# Designing a minibinder for a MIP18 family-like protein

The surface that the binder covers is built mostly from loops, bordered by helices, and it mixes hydrophobic side chains with charged ones. It belongs to our target, a MIP18 family-like domain-containing protein from Halodesulfurarchaeum. The binder has 68 residues and meets this surface with helix 1 and helix 2.

Target sequence: MAEDPTKAAVEAAVDEVTHPEIDATLTQLGMINGIEMDGDTATVTLALPMLNIPDQVKNILVGRLREAVEEVGAEFESEIAVMSDTQREQFFQLEQQNWSGGIDGVDGPEGEAGDDDDTADPPF

Starting binder: SVREFILRYNRKMYKYVDKFLKKIENAKSEEERKKLEEKLIRIMYMGYARFQFDKEKLLEEERKRALQ

The two are predicted to dock like this:
């Protein structure tokens, strides 16, 4: 089924969106369950490992997705879903392997002097 | 055991949170402090989500052993 080029543009933009704490795209992490087009509106379903999500988590992820979708000229809507067991297993494996959420989010080569951020591992 | 699992998780998370809070207290600006606070909250959520998943797996394994 050939579809609207706008959907393809939205998909390409969404596929480039990265996670703030994991060195991977949301698509690689299995966090994009799908994209539905209704006219010029793209509804992106964001899959999370747990539903009781703080605004701070939701806002950064949804905001990155909105920016990407709006940049290609579509209107953005989001839906939140919970990951299946298989999705969570895969997500946590990739999280462990690609963790980048250490205290390096603040500039400063001496910011971790005297600590041992010797592990690129998450604190869990 | 579930007890050992909980203790291990708490030890790792406490150590990390303590470091992050010190960095938040020493932030160069309100903008940086807010960024760090939001990041800490995201990491705590991710940790709790992982903790729940690992707990589910541990309990499932214990149930399977009990049926053998």
């Amino acid at each position: 089924m050939a579809e609207d080029p706008t959907k393809a543009a939205v998909e390409a933009a969404v596929d480039e969106v990265t996670h703030p704490e994991i060195d991977a795209t949301l698509t690689q992490l299995g966090m994009i369950n799908g994209i539905e087009m209704d006219g010029d509106t793209a509804t992106v379903t964001l899959a999370l490992p747990m539903l009781n999500i703080p605004d701070q988590v939701k806002n950064i992820l949804v905001g990155r997705l909105r920016e990407a979708v709006e940049e290609v000229g579509a209107e953005f809507e989001s839906e939140i879903a919970v990951m299946s067991d298989t999705q969570r297993e895969q997500f946590f494996q990739l999280e462990q392997q690609n963790w980048s959420g250490g205290i390096d989010g603040v500039d400063g080569p001496e910011g971790e002097a005297g600590d041992d951020d010797d592990t690129a591992d998450p604190p869990f | 055991s579930v007890r050992e699992f909980i203790l291990r998780y708490n030890r790792k998370m406490y150590k990390y949170v303590d470091k992050f809070l010190k960095k938040i207290e020493n932030a160069k600006s309100e903008e940086e402090r807010k960024k760090l606070e939001e990041k800490l909250i995201r990491i705590m959520y991710m940790g709790y989500a992982r903790f729940q998943f690992d707990k589910e797996k541990l309990l499932e394994e214990e149930r399977k052993r009990a049926l053998q």

All structures and outcomes here come from computation, and none is an experimental measurement. Each mutant is made from the best design so far, called the reference, and compared with it. Edits always refer to binder residues.

## 1. Mutant K57Y

Problem: What happens when K57Y puts an aromatic ring in place of a lysine late in helix 2?

Solution: Predicted affinity is about the same, and the reference stays. The binder's Lys57 forms a salt bridge with target Glu89, whereas tyrosine finds no steady partner. The pose also shifts, with binder Tyr16 gaining a hydrogen bond to target Trp99. The salt bridge seems dispensable, although that rearrangement may mask its loss.

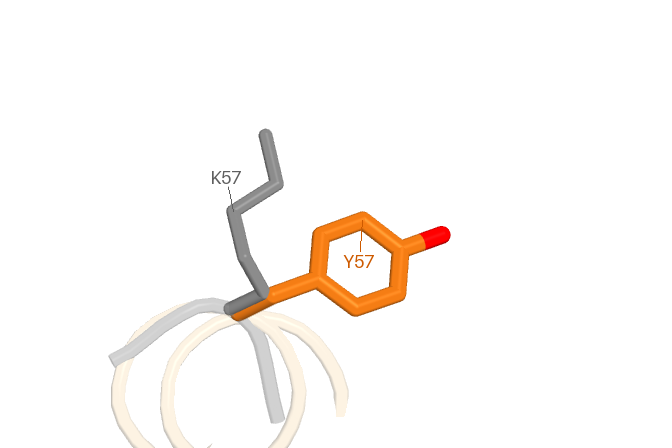
K57Y, with the old binder laid onto the new pose, the old side chain in gray and the new in orange; target residues, blue in close-ups, are too distant to be drawn here. In every panel, a dashed line is a polar contact in that particular model; the text counts only contacts that most of the models share.

## 2. Mutant R42Q

Problem: R42Q replaces a helix 2 arginine with a shorter, neutral glutamine. How does the design respond?

Solution: The edit is predicted to weaken binding and is dropped. Arg42 forms a salt bridge with target Glu21 while lying against Gln56, Val57 and Ile60. Glutamine still touches most of these, and Pro20 too, but has no charge to offer Glu21, which probably accounts for the cost. The binder's Lys57 also loses its bridge to target Glu89.

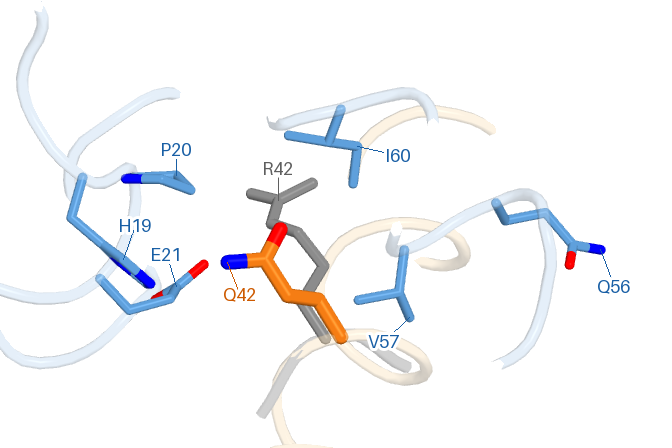
R42Q beside target Pro20, Glu21, Gln56, Val57 and Ile60.

## 3. Mutant A49L

Problem: What follows when A49L enlarges a hydrophobic side chain in helix 2?

Solution: By the model, this mutant is far less likely to bind, so alanine stays. Ala49 nestles against target Pro49, Met50 and Phe92. With leucine, the binder cannot be placed reliably, leaving no new contacts to interpret. A plausible inference is that the space fits a methyl group and little more.

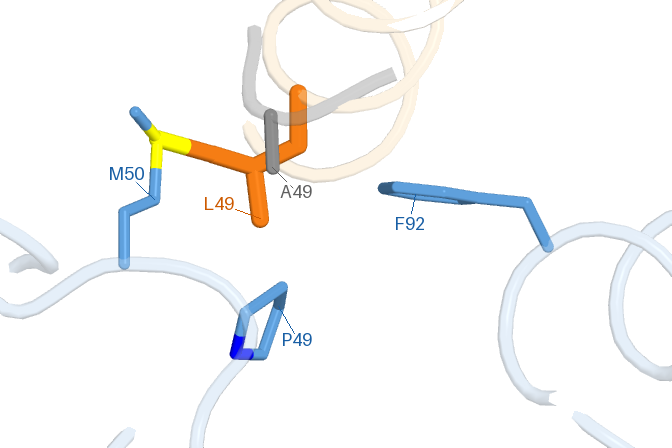
A49L with target Pro49, Met50 and Phe92.

## 4. Mutant K19E

Problem: K19E reverses a charge in helix 1. Which way, if any, does the prediction move?

Solution: Predicted affinity hardly moves, and the reference is unchanged. Lys19 pairs with target Asp115, while glutamate gives up that salt bridge and rests against Ile103. An exposed ion pair often contributes little because water competes for both charges, and that may apply here.

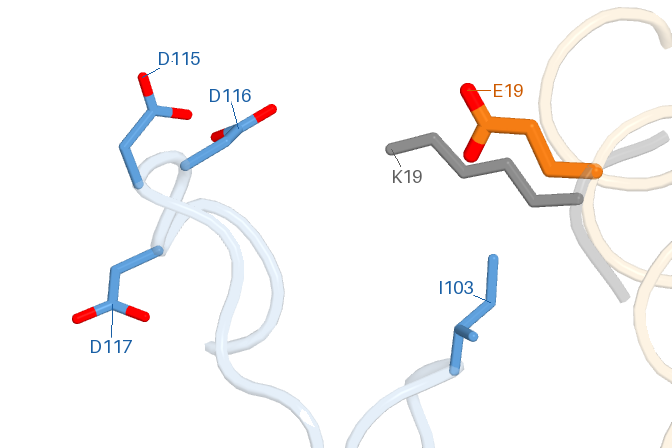
K19E near target Ile103, Asp115, Asp116 and Asp117.

## 5. Mutant M46L

Problem: What comes of M46L, which exchanges a flexible helix 2 methionine for a branched leucine?

Solution: Predicted affinity rises, and this mutant becomes the reference. Met46 touches target His19, Glu21, Ile22, Trp99 and Phe124. Leucine keeps Glu21 and Trp99, leaves the others and meets Phe91. It may fit this aromatic pocket better while giving up less flexibility on binding. Helix 1 adjusts too: binder Tyr16 gains a hydrogen bond to target Trp99, and binder Met13 moves from target Phe124 to Pro123.

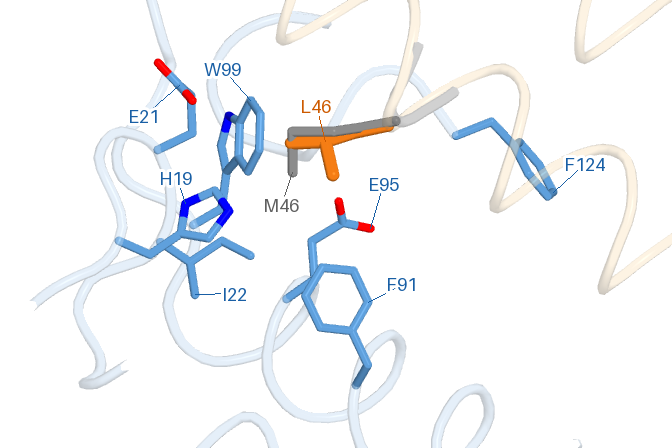
M46L among target His19, Glu21, Ile22, Phe91, Trp99 and Phe124.

## 6. Mutant Y16F

Problem: Y16F removes the hydroxyl from a helix 1 tyrosine. What is the effect?

Solution: The edit is predicted to strengthen binding and joins M46L in the reference. Tyr16 hydrogen-bonds to target Trp99 and also touches Thr119 and Pro123. Phenylalanine instead settles against Ile103 and Pro123, nonpolar partners that plausibly suit a plain ring. Elsewhere, the binder's Met13 and Leu46 gain contact with target Phe124, and its Arg50 hydrogen-bonds to target Gln96. Giving up a hydrogen bond can apparently pay when the surrounding fit improves.

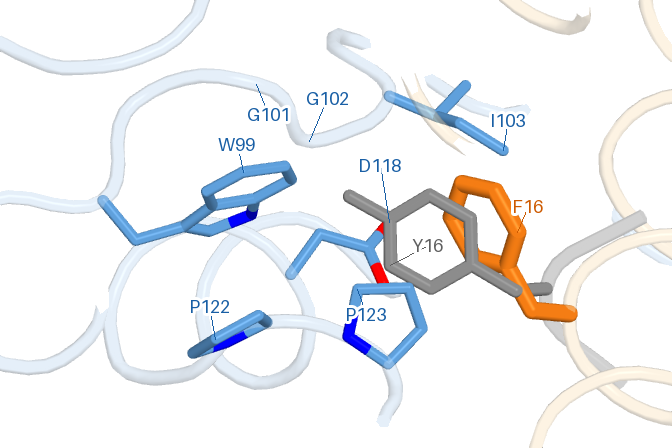
Y16F with target Trp99, Gly101, Ile103 and Pro123.

## 7. Mutant M13Q

Problem: How does the design fare when M13Q swaps a helix 1 methionine for a polar residue of similar length?

Solution: Predicted affinity falls, so methionine is retained. Met13 lies against target Phe124, but glutamine only grazes Pro123, and binder Phe16 loses touch with target Ile103. An amide is probably a poorer neighbour for the aromatic ring than methionine's nonpolar chain.

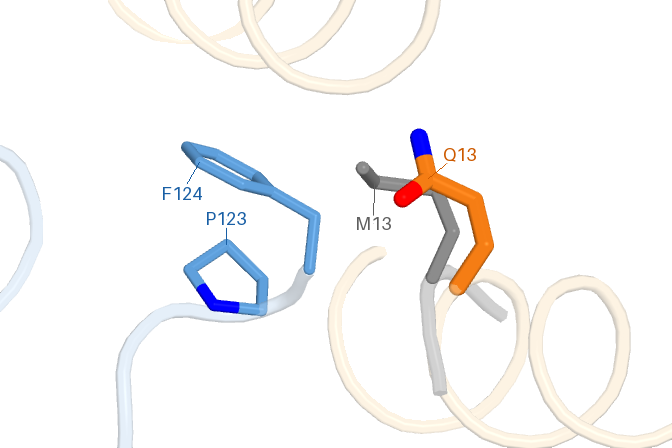
M13Q beside target Pro123 and Phe124.

## 8. Mutant F16S

Problem: F16S puts a small, polar serine into helix 1. What does the model make of it?

Solution: Predicted affinity is lower, and the reference stands. Phe16 spans target Ile103 and Pro123, whereas serine reaches only Pro123 and hydrogen-bonds to its backbone. Binder Tyr9 also leaves target Phe124, and binder Lys39 loses a salt bridge to target Glu21. The new hydrogen bond seems too little to replace the ring's hydrophobic surface.

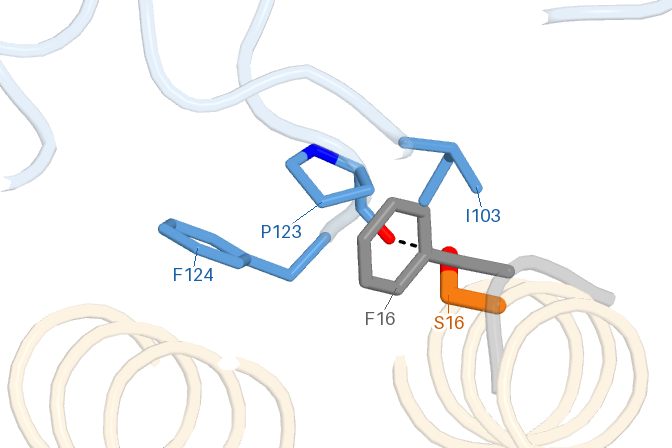
F16S with target Ile103, Pro123 and Phe124.

## 9. Mutant G47M

Problem: What results when G47M gives a helix 2 glycine a long hydrophobic side chain?

Solution: The model finds this mutant less likely to bind, and it is set aside. Gly47 merely brushes target Phe124, while methionine presses against both Pro123 and Phe124. However, the binder's Tyr9 and Met13 lose Phe124, and its Phe16 loses target Ile103. Binder Glu60 also approaches the like-charged target Asp85. The added bulk appears to displace contacts that helix 1 already supplies.

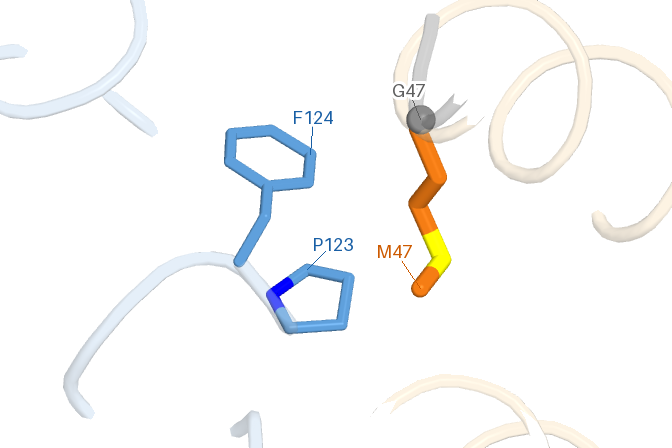
G47M next to target Pro123 and Phe124.

## 10. Mutant F53R

Problem: F53R trades a helix 2 aromatic ring for a positive charge. How do the two compare?

Solution: Arginine is predicted to weaken binding, so phenylalanine stays. Phe53 rests against target Arg88, Glu89 and Phe92. Arginine keeps Phe92 and forms a salt bridge with Glu89, but the binder loses the bridge from its Glu56 to target Arg88. Its Arg50 also switches from target Gln96 to the backbone of Phe92. The ring's broad surface probably matters more than the new ion pair.

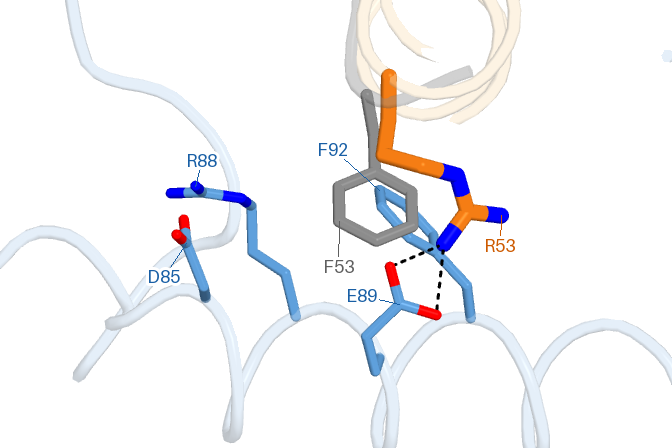
F53R with target Asp85, Arg88, Glu89 and Phe92.

## 11. Mutant E38L

Problem: What does E38L do by turning an acidic residue early in helix 2 into a hydrophobic one?

Solution: Predicted affinity is essentially level, and the edit is not kept. Both glutamate and leucine touch target Gln56, although the binder's Ile41 and Arg42 lose contact with it and its Tyr45 leaves target Val57. Beside a polar glutamine, extra hydrophobicity seems to bring no net benefit.

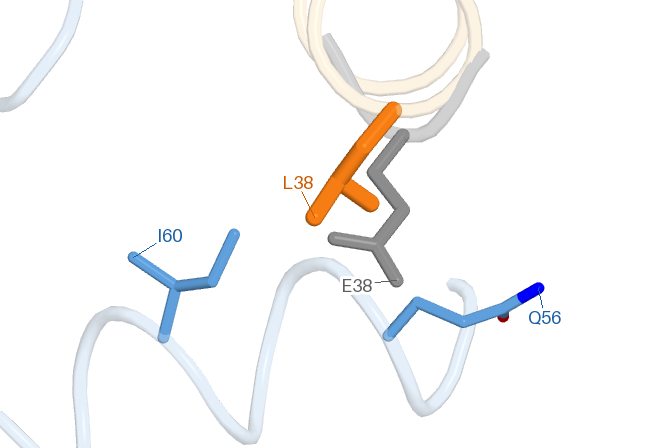
E38L near target Gln56 and Ile60.

## 12. Mutant K23E

Problem: K23E turns a helix 1 lysine into glutamate. What follows from the reversed charge?

Solution: The mutant is about as likely to bind, by the model, and the reference holds. Lys23 touches target Ile103 and hydrogen-bonds to the backbone of Asp104. Glutamate loses that bond but keeps Ile103, suggesting that the carbon stem of either side chain serves adequately.

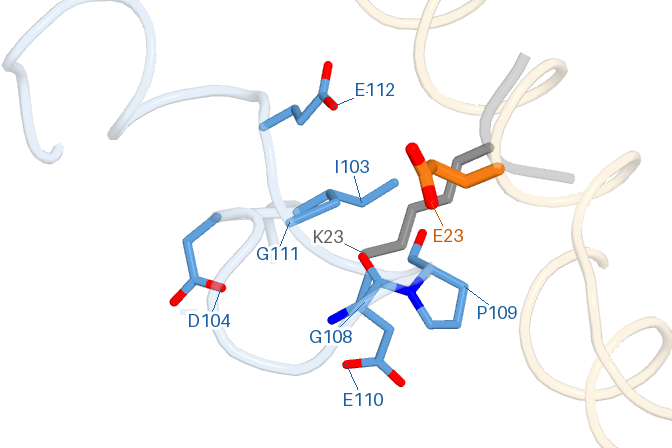
K23E with target Ile103, Asp104, Glu110 and Glu112.

## 13. Mutant E38D

Problem: E38D keeps a negative charge in helix 2 and shortens the side chain by one carbon. What happens?

Solution: Predicted affinity is higher, and the edit is carried forward with Y16F+M46L. Aspartate touches target Gln56 just as glutamate does, so the contacts do not explain the gain. Since the longer glutamate and leucine perform alike, shortness may help, but that is a guess.

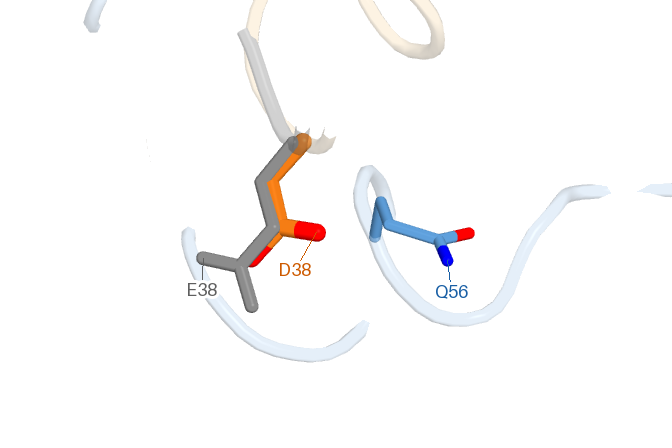
E38D beside target Gln56.

## 14. Mutant K19R

Problem: How does K19R, which exchanges one basic residue for another in helix 1, affect the design?

Solution: There is no clear change in predicted affinity, so lysine remains. In the present reference, Lys19 has no lasting target contact. Arginine forms a salt bridge with target Asp104, and binder Lys57 pairs with target Glu89. Taken with K19E, this suggests that charge at position 19 matters little.

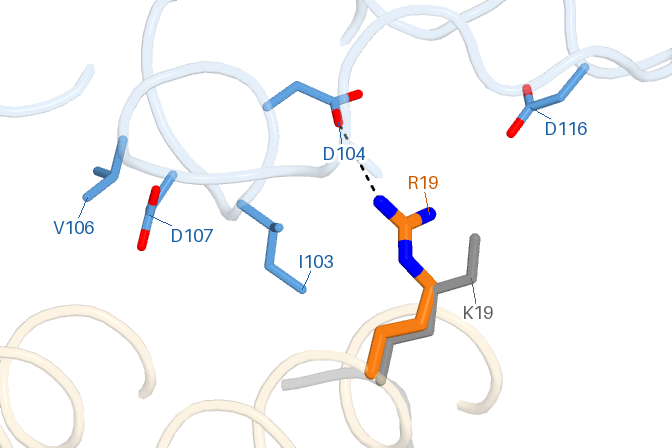
K19R near target Ile103, Asp104, Asp107 and Asp116.

## 15. Mutant Y48H

Problem: Y48H puts a smaller ring in place of a helix 2 tyrosine. What is the outcome?

Solution: Predicted affinity stays roughly where it is, and tyrosine is kept. Either ring leans against target Met50, which suggests that this contact tolerates some variation in size and polarity.

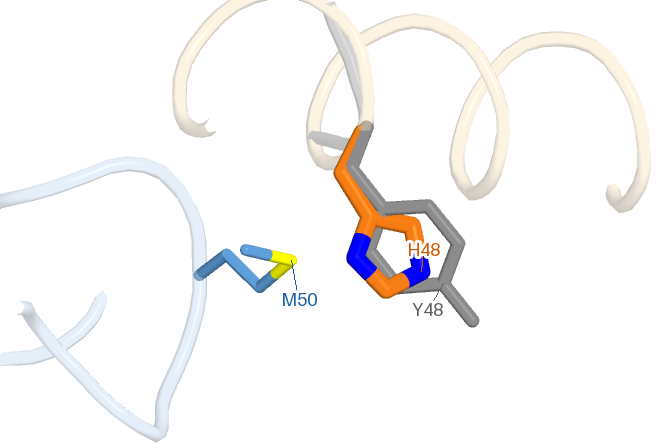
Y48H beside target Met50.

## 16. Mutant I43H

Problem: What happens when I43H replaces a branched helix 2 side chain with a polar ring?

Solution: Predicted affinity falls sharply, and the edit is discarded. Ile43 sits against target Trp99 and Pro123. Histidine keeps Trp99 but leaves Pro123 and hydrogen-bonds to Glu21. The disturbance spreads, as binder Arg42 loses target Gln56 and Ile60, and binder Ala49 loses target Met50. A polar ring in this hydrophobic spot probably unsettles the seating of helix 2.

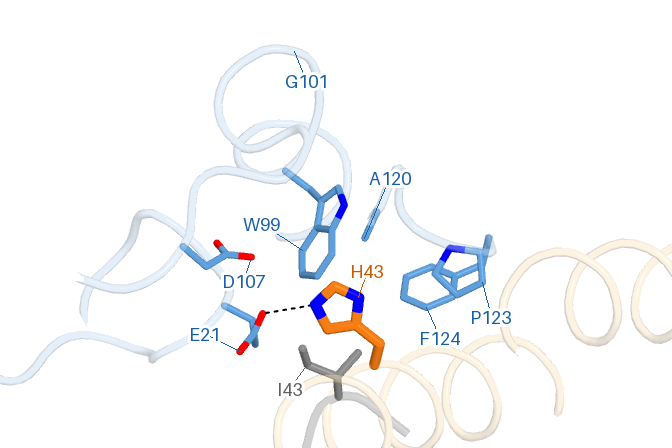
I43H among target Glu21, Trp99, Pro123 and Phe124.

## 17. Mutant F16V

Problem: F16V puts a compact hydrophobic residue into helix 1. How does it compare with the ring?

Solution: Valine is predicted to weaken binding, and Phe16 stays. Valine touches target Pro123 but falls short of Ile103, and binder Leu46 loses target Phe124. Considering tyrosine, serine and valine together, this position seems to need both reach and a nonpolar tip.

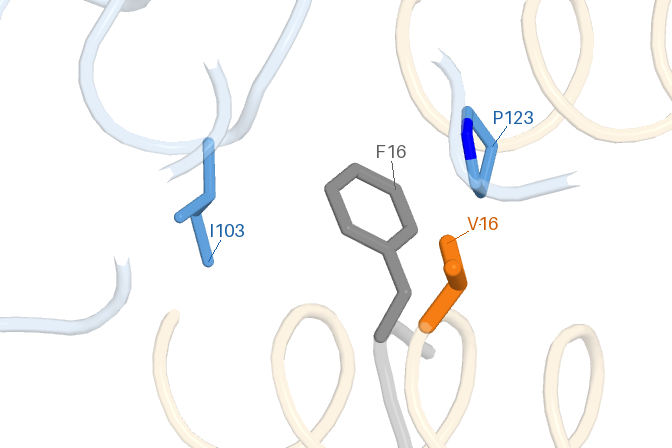
F16V with target Ile103 and Pro123.

## What this target wants from a binder

The best design is Y16F+E38D+M46L, and its predicted affinity is much higher than that of the starting binder. Its interface is modelled with confidence.

Final binder: SVREFILRYNRKMYKFVDKFLKKIENAKSEEERKKLEDKLIRIMYLGYARFQFDKEKLLEEERKRALQ

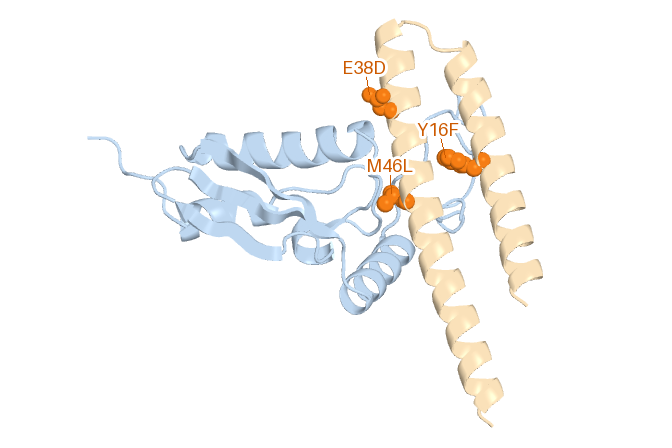
The whole final complex, with the target in pale blue, the binder in pale orange and the side chains that differ from the start as orange spheres.

On helix 2, the predictions favor a close hydrophobic fit: Ile43 against target Trp99 and Pro123, Leu46 among target Phe91, Trp99 and Phe124, a small Ala49 against target Pro49, Met50 and Phe92, and an aromatic Phe53 beside that same Phe92. They also favor a positive Arg42 facing target Glu21 and, for unclear reasons, aspartate at binder position 38. The binder's Tyr45 lies along target Pro49, Ile53, Pro54 and Val57 and hydrogen-bonds to the backbone of Met50, though no mutant tests it.

On helix 1, the predictions favor nonpolar side chains with reach: Met13 against target Phe124, and Phe16 spanning target Ile103 and Pro123. Binder positions 19, 23, 48 and 57 tolerate the substitutions tried.

The predictions argue against adding bulk at binder positions 47 and 49, shrinking the ring at 16, removing the charge at 42, or placing polar groups at 13, 43 and 53. On this surface, a new hydrogen bond or salt bridge is not expected to make up for lost hydrophobic fit.